Biochemist: The target is the biotin carboxyl carrier protein of acetyl-CoA carboxylase, from the Bacteroidota/Chlorobiota group: MEEKAKKPRFKSITVDETTYKTYTTKKFDERKPWEPDNPFKMVTFIPGTILKIFVKEGQEVKKGDTLLILEAMKMENEILAEINAKVKKIHAKVGDKIPKDYLFIEFE

The starting binder is an antibody Fv, numbered sequentially along each chain: VH: QVQLVQSGAEVKKPGASVKVSCKASGYTFTDYAINWVRQAPGQGLEWMGEIPHVDDNTYYDEKFQGRVTMTRDTSISTAYMELSRLRSDDTAVYYCARGNYPRREGMDYWGQGTTVTVSS VL: DIQMTQSPSFLSASVGDRVTITCRASQSVLSYLAWYQQKPEKAPKRLIYKASTLQSGVPSRFSGSGSGTEFTLTISSLQPEDFATYYCQQYLTTTGTFGQGTKLEIK

Predicted starting complex, target first:
Amino acid sequence: MEEKAKKPRFKSITVDETTYKTYTTKKFDERKPWEPDNPFKMVTFIPGTILKIFVKEGQEVKKGDTLLILEAMKMENEILAEINAKVKKIHAKVGDKIPKDYLFIEFE
Amino acid sequence: QVQLVQSGAEVKKPGASVKVSCKASGYTFTDYAINWVRQAPGQGLEWMGEIPHVDDNTYYDEKFQGRVTMTRDTSISTAYMELSRLRSDDTAVYYCARGNYPRREGMDYWGQGTTVTVSS
Amino acid sequence: DIQMTQSPSFLSASVGDRVTITCRASQSVLSYLAWYQQKPEKAPKRLIYKASTLQSGVPSRFSGSGSGTEFTLTISSLQPEDFATYYCQQYLTTTGTFGQGTKLEIK
Repeated sequence: MEEKAKKPRFKSITVDETTYKTYTTKKFDERKPWEPDNPFKMVTFIPGTILKIFVKEGQEVKKGDTLLILEAMKMENEILAEINAKVKKIHAKVGDKIPKDYLFIEFE
Repeated sequence: QVQLVQSGAEVKKPGASVKVSCKASGYTFTDYAINWVRQAPGQGLEWMGEIPHVDDNTYYDEKFQGRVTMTRDTSISTAYMELSRLRSDDTAVYYCARGNYPRREGMDYWGQGTTVTVSS
Repeated sequence: DIQMTQSPSFLSASVGDRVTITCRASQSVLSYLAWYQQKPEKAPKRLIYKASTLQSGVPSRFSGSGSGTEFTLTISSLQPEDFATYYCQQYLTTTGTFGQGTKLEIK
């Protein structure tokens, strides 16, 4: 069963057709392991600026609902709910510049 | 019974300001955004801006940036749009409309419109 | 900003006709497109959202199709109450934009 394709890890990070994803070194492999996918904790896959938030704490969401828009590389990237859940905590605000792997929403 | 009821018609002189109200009923006001759309006589619809449900961070069309202020009073379920430094080409019907979040389904309910006439 | 262009700007048709109105976006809006009907001196009414989802209470003779940059509103058998102006609107970006409208008149 397929609901909606997950957004790519880096959406259109192509300034001049050169990928910016070349980051792997031996140090990268030794860093603290990224926890397994926890559908109740959403983290960013790319750095960007929060342009708009569509949900508030306590709100029920369904898979596919829009959570927020993240601007990266001059593109507006839609971030969608991956599960049916209730928003527990939002750690980001409109205007925030957030890094990769930032926990921005928790569900319950 | 979702309803958006707007304030009455206004006649203004150039250089003045106008503030249109939009009172919502029949739903939880803080669960939906409010959009403002205007329509000059004989013209199409023109999106002006939005105040989202999650906070008071407004979004304006660039054309109105610096002249428009959208606010709300959640204690009385009312949104406001204020347009300053009015010109004759601001003569239009101004609508409020409810935005459906988080599913993003456009504007499902509209107010009846408020006619604003700008003339000397 | 994303420009929305409707065609035709005017359409004259008879009761019972099949009517098609097209909306083109200057860049992809995915499926974030709505259609509105507006009668004289009335507020717009949403007919279709998410490109093809019919608003509850709207007659089934209305349908929407398309994605990306090209969208179509179809009225399968025109009724007297369908003579109105129709607008498309994209709402993918933070600033939504309307097409210029299509006035549908009785022949």

Where do they meet?

Structural biologist: Mainly along target L51 to K56, with target D65, T66 and E78 alongside. The heavy-chain loops cover most of this patch, where charged residues surround target F54. Every structure and binding outcome here comes from computation rather than experiment.

Biochemist: Is light-chain Y32M, in CDR-L1, worth pursuing for binding?

Structural biologist: No, it is predicted to bind far worse. The tyrosine rests against target E78 and hydrogen-bonds to it. Methionine has neither ring nor hydroxyl, which may be why the variant has no reliable pose. The start remains our working design.

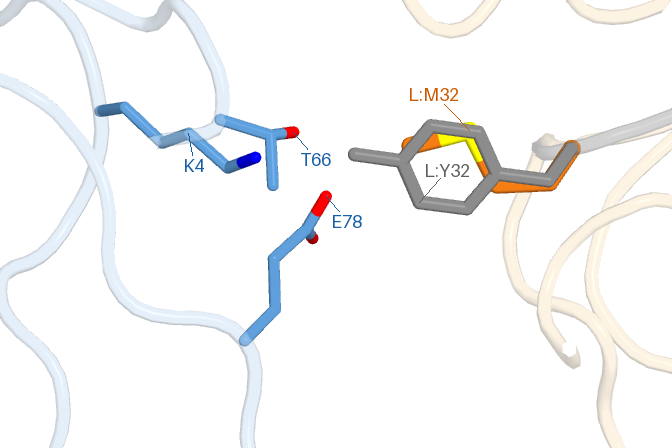
Light-chain Y32M laid onto the earlier pose, with the old side chain gray, the new one orange, and target K4, T66 and E78 blue. Throughout, dashed lines are the polar contacts of just the one model drawn; the text goes by what most predictions agree on, which may be fewer bonds.

Biochemist: Would heavy-chain R104L, in CDR-H3, make binding worse or better?

Structural biologist: Far worse, in the model. Arginine lies against target F54 and T66 and forms a salt bridge with target E78. Leucine offers nonpolar surface but cannot pair with the acid, and the placement becomes uncertain.

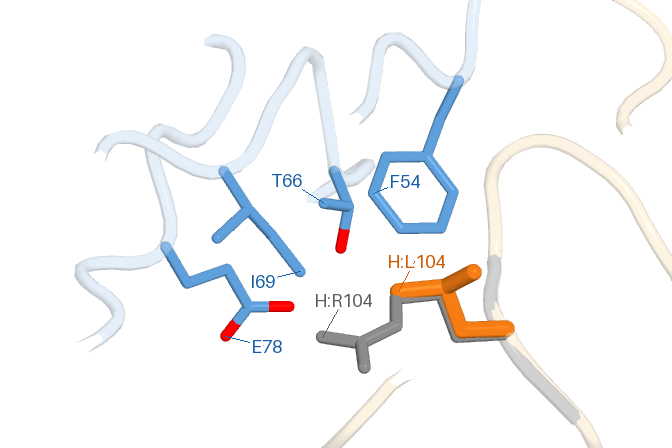
Heavy-chain R104L laid onto the earlier pose, near target F54, T66 and E78.

Biochemist: Is binding lower or higher after heavy-chain R103Y, next door?

Structural biologist: Lower, by prediction. This arginine pairs with target D65 but sits near the like charge of target K62. Tyrosine gives no dependable pose, suggesting that the attraction outweighs the repulsion.

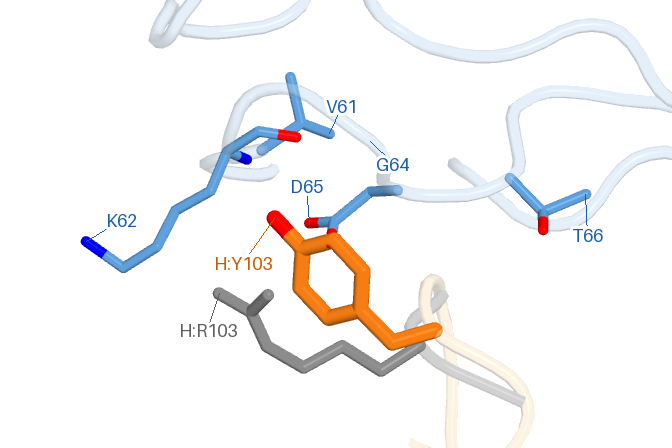
Heavy-chain R103Y laid onto the earlier pose, near target K62 and D65.

Biochemist: What is the expected affinity change for light-chain T93G, in CDR-L3?

Structural biologist: A predicted increase, so the swap enters the working design. Threonine only grazes target E76, whereas the glycine backbone hydrogen-bonds to target K52. Removing the side chain may let the loop settle differently. The hydrogen bond to target T66 also passes from heavy-chain P102 to R104, heavy-chain Y59 settles against target L51, and light-chain T94 leaves target K52.

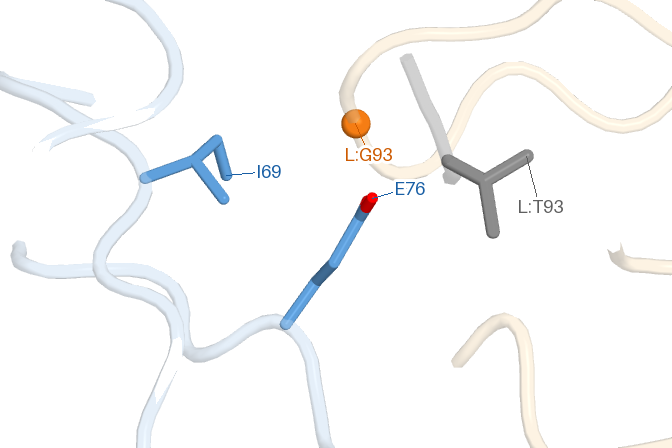
Light-chain T93G with target I69 and E76.

Biochemist: Does heavy-chain Y101V, in CDR-H3, improve binding?

Structural biologist: No, it is modelled as roughly neutral. Tyrosine hydrogen-bonds to target K52 and leans on target F54. Valine merely brushes that ring, and heavy-chain Y59 loses its packing against target L51. These losses seem to cost little, but we keep tyrosine.

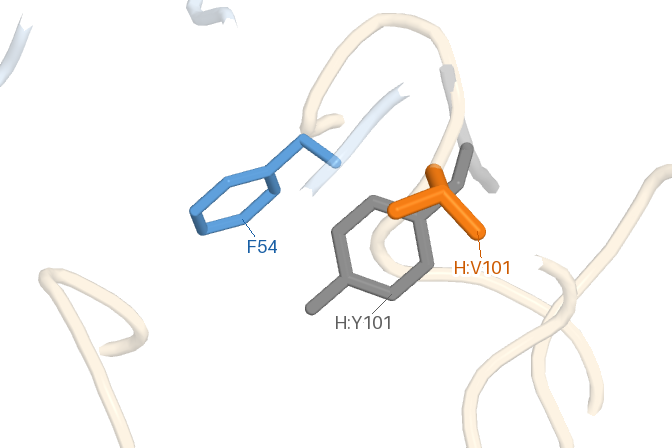
Heavy-chain Y101V near target F54, with the old binder laid onto the new pose.

Biochemist: Is heavy-chain Y101L worth pursuing?

Structural biologist: No, predicted binding is far worse, and the complex cannot be placed reliably. Leucine cannot make the hydrogen bond to target K52, but neither can valine, so that loss doesn't explain the difference.

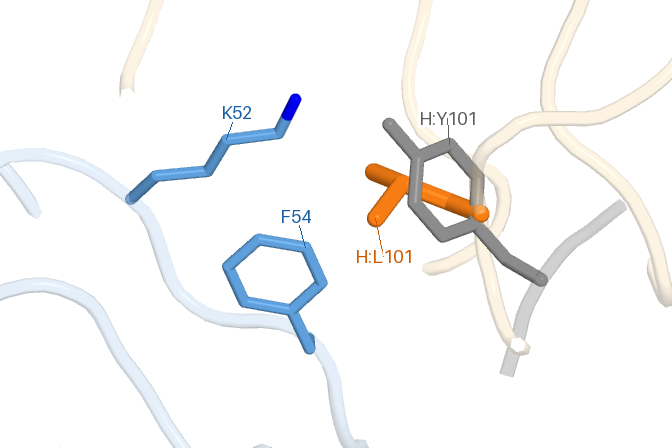
Heavy-chain Y101L laid onto the earlier pose, near target K52 and F54.

Biochemist: Would light-chain G93K make binding worse or better?

Structural biologist: Much worse, as computed. The backbone hydrogen bond to target K52 disappears and the binder shifts. Lysine might have paired with target E76, but hardly reaches it. With glycine also ahead of threonine, I infer that this position favors smallness or backbone freedom.

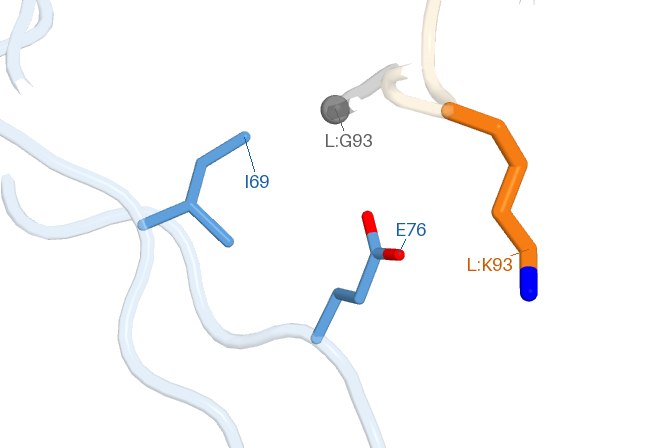
Light-chain G93K with target I69 and E76.

Biochemist: Is binding lower or higher after heavy-chain Y59M, in CDR-H2?

Structural biologist: Far lower, in the prediction. Tyrosine lies against target L51 and K52 and hydrogen-bonds to the backbone of that leucine. The methionine variant has no trustworthy pose, plausibly because a flexible chain without a hydroxyl cannot hold the strand in the same way.

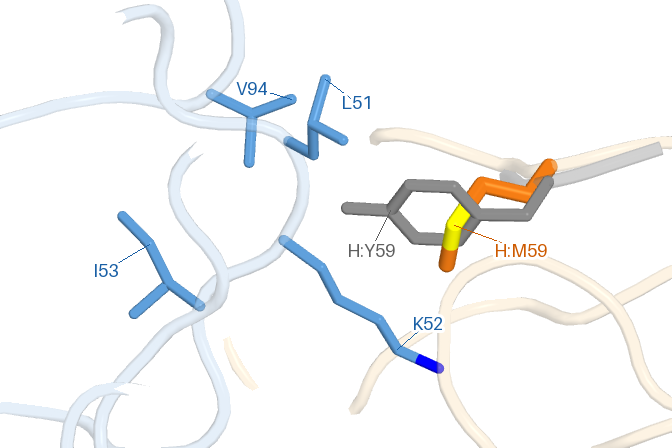
Heavy-chain Y59M with target L51, K52, I53 and V94.

Biochemist: What affinity change is expected for heavy-chain R104Y?

Structural biologist: A large predicted decrease. In the working design, arginine hydrogen-bonds to target T66 on top of its packing and its salt bridge with target E78. Tyrosine could pack and donate a hydrogen bond, but it lacks the charge, and no clear pose emerges.

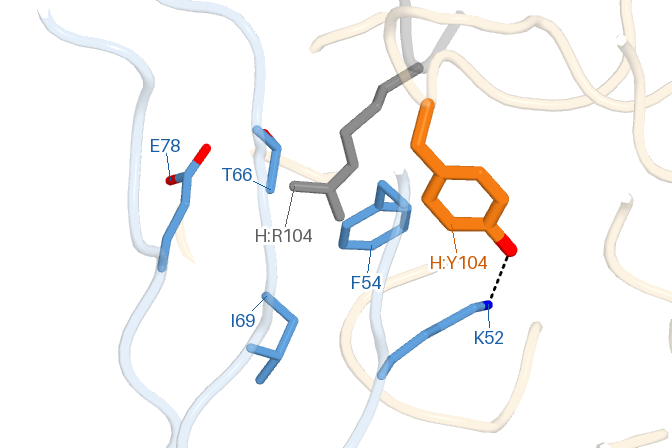
Heavy-chain R104Y with target F54, T66 and E78.

Biochemist: Does heavy-chain R104K improve binding?

Structural biologist: No, modelled binding is far worse, again with uncertain placement. Charge alone therefore seems insufficient. Arginine's longer reach and flat, branched tip may serve target T66 and E78 together in a way lysine cannot.

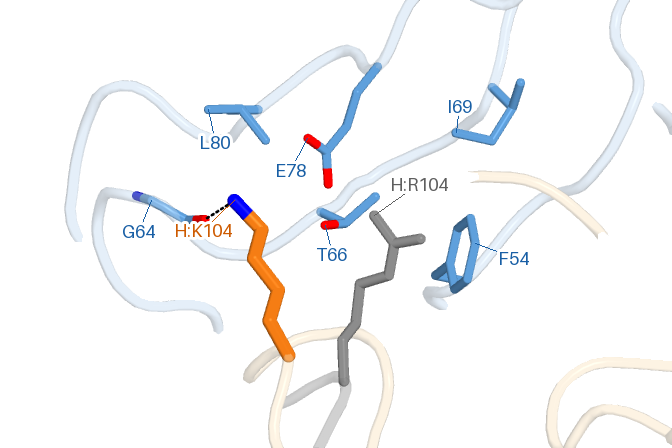
Heavy-chain R104K with target F54, T66 and E78.

Biochemist: Is heavy-chain Y101I worth pursuing?

Structural biologist: Not for binding, which is predicted to stay about the same, so tyrosine remains. Like valine, isoleucine loses the bond to target K52 and only skims target F54. Both branch at the beta carbon, unlike leucine, so shape near the backbone may matter.

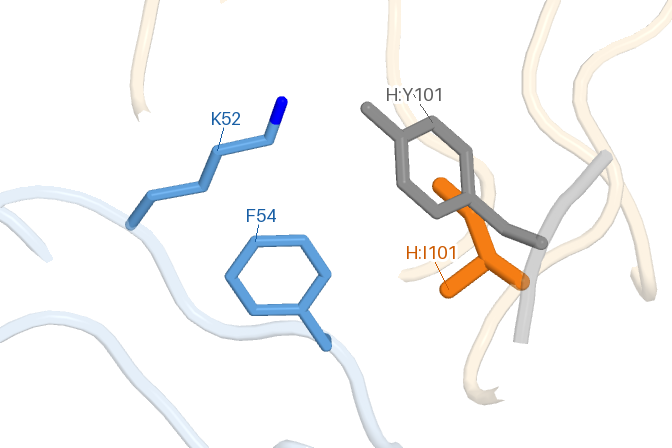
Heavy-chain Y101I with target K52 and F54.

Biochemist: Would light-chain L92R, in CDR-L3, make binding worse or better?

Structural biologist: Better, by prediction, and we carry it forward. Leucine scarcely meets target I69, while arginine forms a salt bridge with target E78, a plausible source of the gain. Heavy-chain Y101 also gains packing against target K52. Meanwhile, light-chain Y32 and G93 lose their hydrogen bonds to target E78 and K52 respectively, so neither bond looks indispensable.

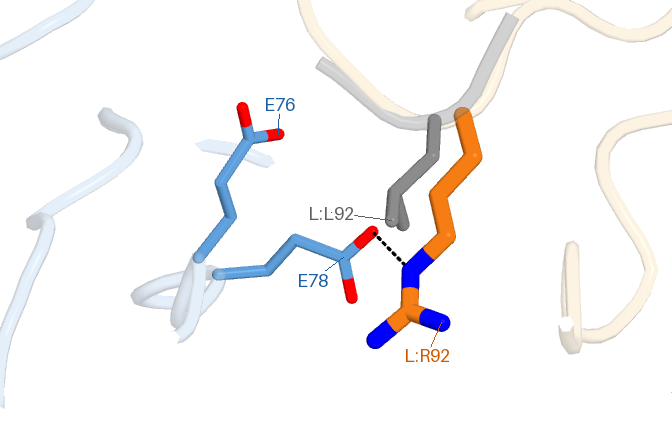
Light-chain L92R with target E76 and E78.

Biochemist: Is binding lower or higher after heavy-chain Y101R?

Structural biologist: Computed binding is far lower. Tyrosine now lies against both target K52 and F54, still hydrogen-bonding to the lysine. Arginine would bring a like charge near that lysine, though without a reliable pose, repulsion is only an inference.

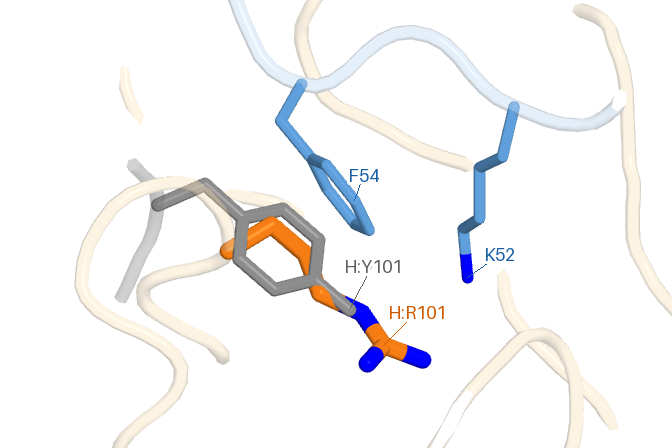
Heavy-chain Y101R with target K52 and F54.

Biochemist: What is the expected affinity change for heavy-chain R104S?

Structural biologist: None to speak of in the model, so arginine stays. Serine gives up the packing on target F54 and keeps only a faint contact with target T66. Heavy-chain Y101 also lets go of target K52, and heavy-chain P102 of target D65.

By this round, target E78 pairs with light-chain R92 instead of heavy-chain R104, which may make the latter easier to replace. But both the substitute and the surrounding design differ from the earlier swaps here, so serine's small size could also be responsible.

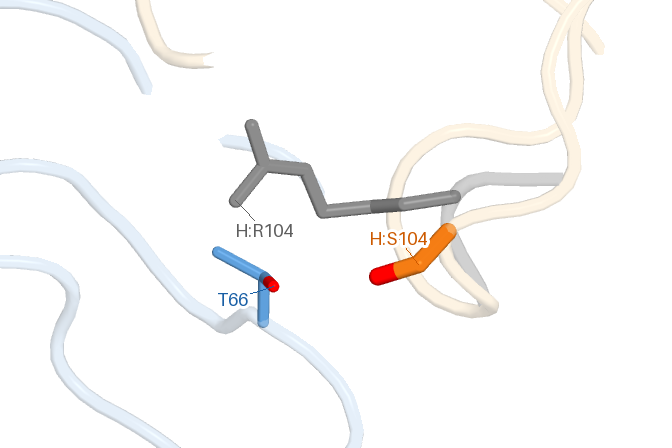
Heavy-chain R104S near target T66, with the old binder laid onto the new pose.

Biochemist: Does heavy-chain P52I, in CDR-H2, improve binding?

Structural biologist: Yes, it is predicted to, and it joins the working design. Proline makes no consistent contact, and isoleucine only brushes target K52 and I53. Elsewhere, heavy-chain D55 gains a salt bridge with target K93 and heavy-chain Y101 a backbone hydrogen bond to target Q59, while heavy-chain V54 leaves target K56. The benefit is probably indirect, with the loop adjusting once proline's ring no longer restrains it.

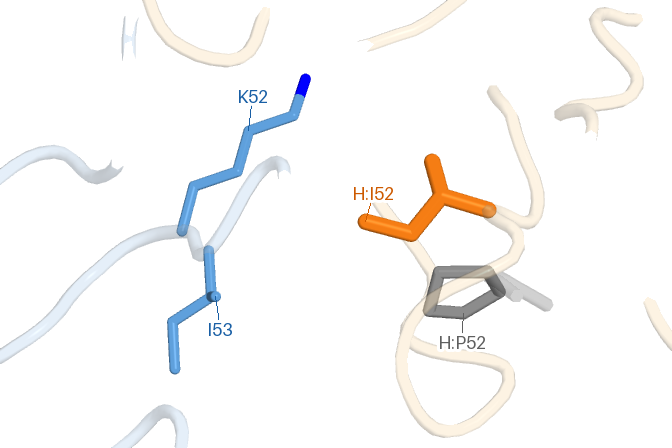
Heavy-chain P52I with target K52 and I53.

Biochemist: Is light-chain R92G worth pursuing?

Structural biologist: Not for binding, as the prediction is essentially unchanged, and we keep arginine. Glycine loses the packing and salt bridge with target E78 and just grazes target I69. Others take over that glutamate: heavy-chain R104 pairs with it, light-chain Y32 hydrogen-bonds to it, and light-chain L30 rests against it. This suggests compensation, and also that the earlier gain may owe something to removing leucine.

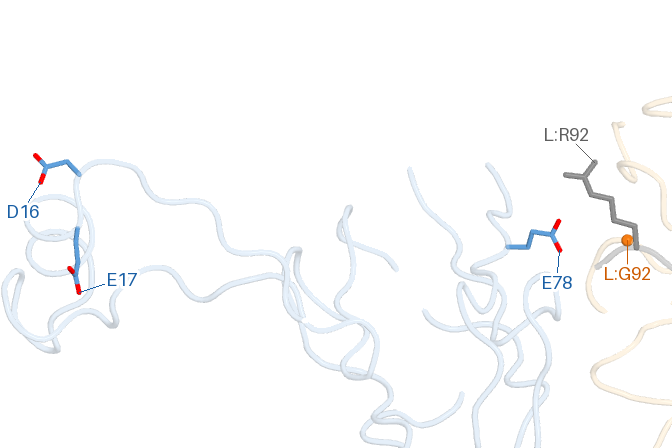
Light-chain R92G with target D16, E17 and E78.

Biochemist: Which design comes out best overall?

Structural biologist: The one carrying light-chain T93G and L92R with heavy-chain P52I. It is predicted to bind far better than the start, with a confidently modelled interface. Its sequence is: VH: QVQLVQSGAEVKKPGASVKVSCKASGYTFTDYAINWVRQAPGQGLEWMGEIIHVDDNTYYDEKFQGRVTMTRDTSISTAYMELSRLRSDDTAVYYCARGNYPRREGMDYWGQGTTVTVSS VL: DIQMTQSPSFLSASVGDRVTITCRASQSVLSYLAWYQQKPEKAPKRLIYKASTLQSGVPSRFSGSGSGTEFTLTISSLQPEDFATYYCQQYRGTTGTFGQGTKLEIK

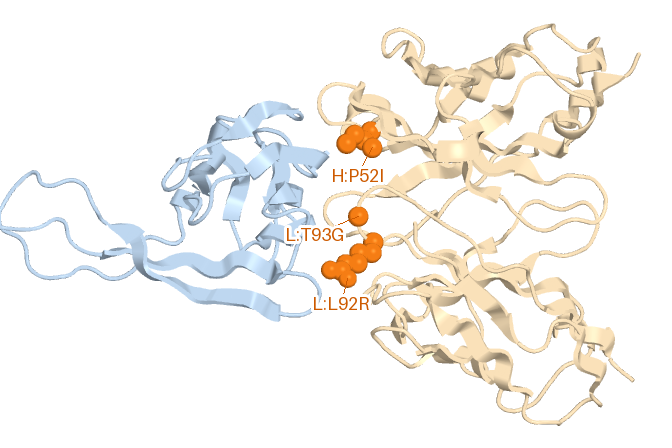
The whole final complex, with the target pale blue, the binder pale orange, and the side chains that differ from the start as orange spheres.

Biochemist: So what does this target want from a binder?

Structural biologist: The predictions favor packing around target F54, ringed by complementary charges. Heavy-chain V54, Y101 and R104 cover that ring, and heavy-chain H53 bonds to its backbone. Heavy-chain D31, E50 and D55 pair with target K56, K52 and K93 respectively, though no swap tests those acids directly.

They favor tyrosine over methionine at heavy-chain 59 and light-chain 32, arginine at heavy-chain 103 for target D65, and an arginine within reach of target E78, from either light-chain 92 or heavy-chain 104. Glycine at light-chain 93 and isoleucine at heavy-chain 52 appear to help through loop shape, while heavy-chain 101 accepts tyrosine, valine or isoleucine.

They disfavor leucine or arginine at heavy-chain 101, lysine at light-chain 93, and leucine, tyrosine or even lysine at heavy-chain 104 while that position supplies the salt bridge to target E78.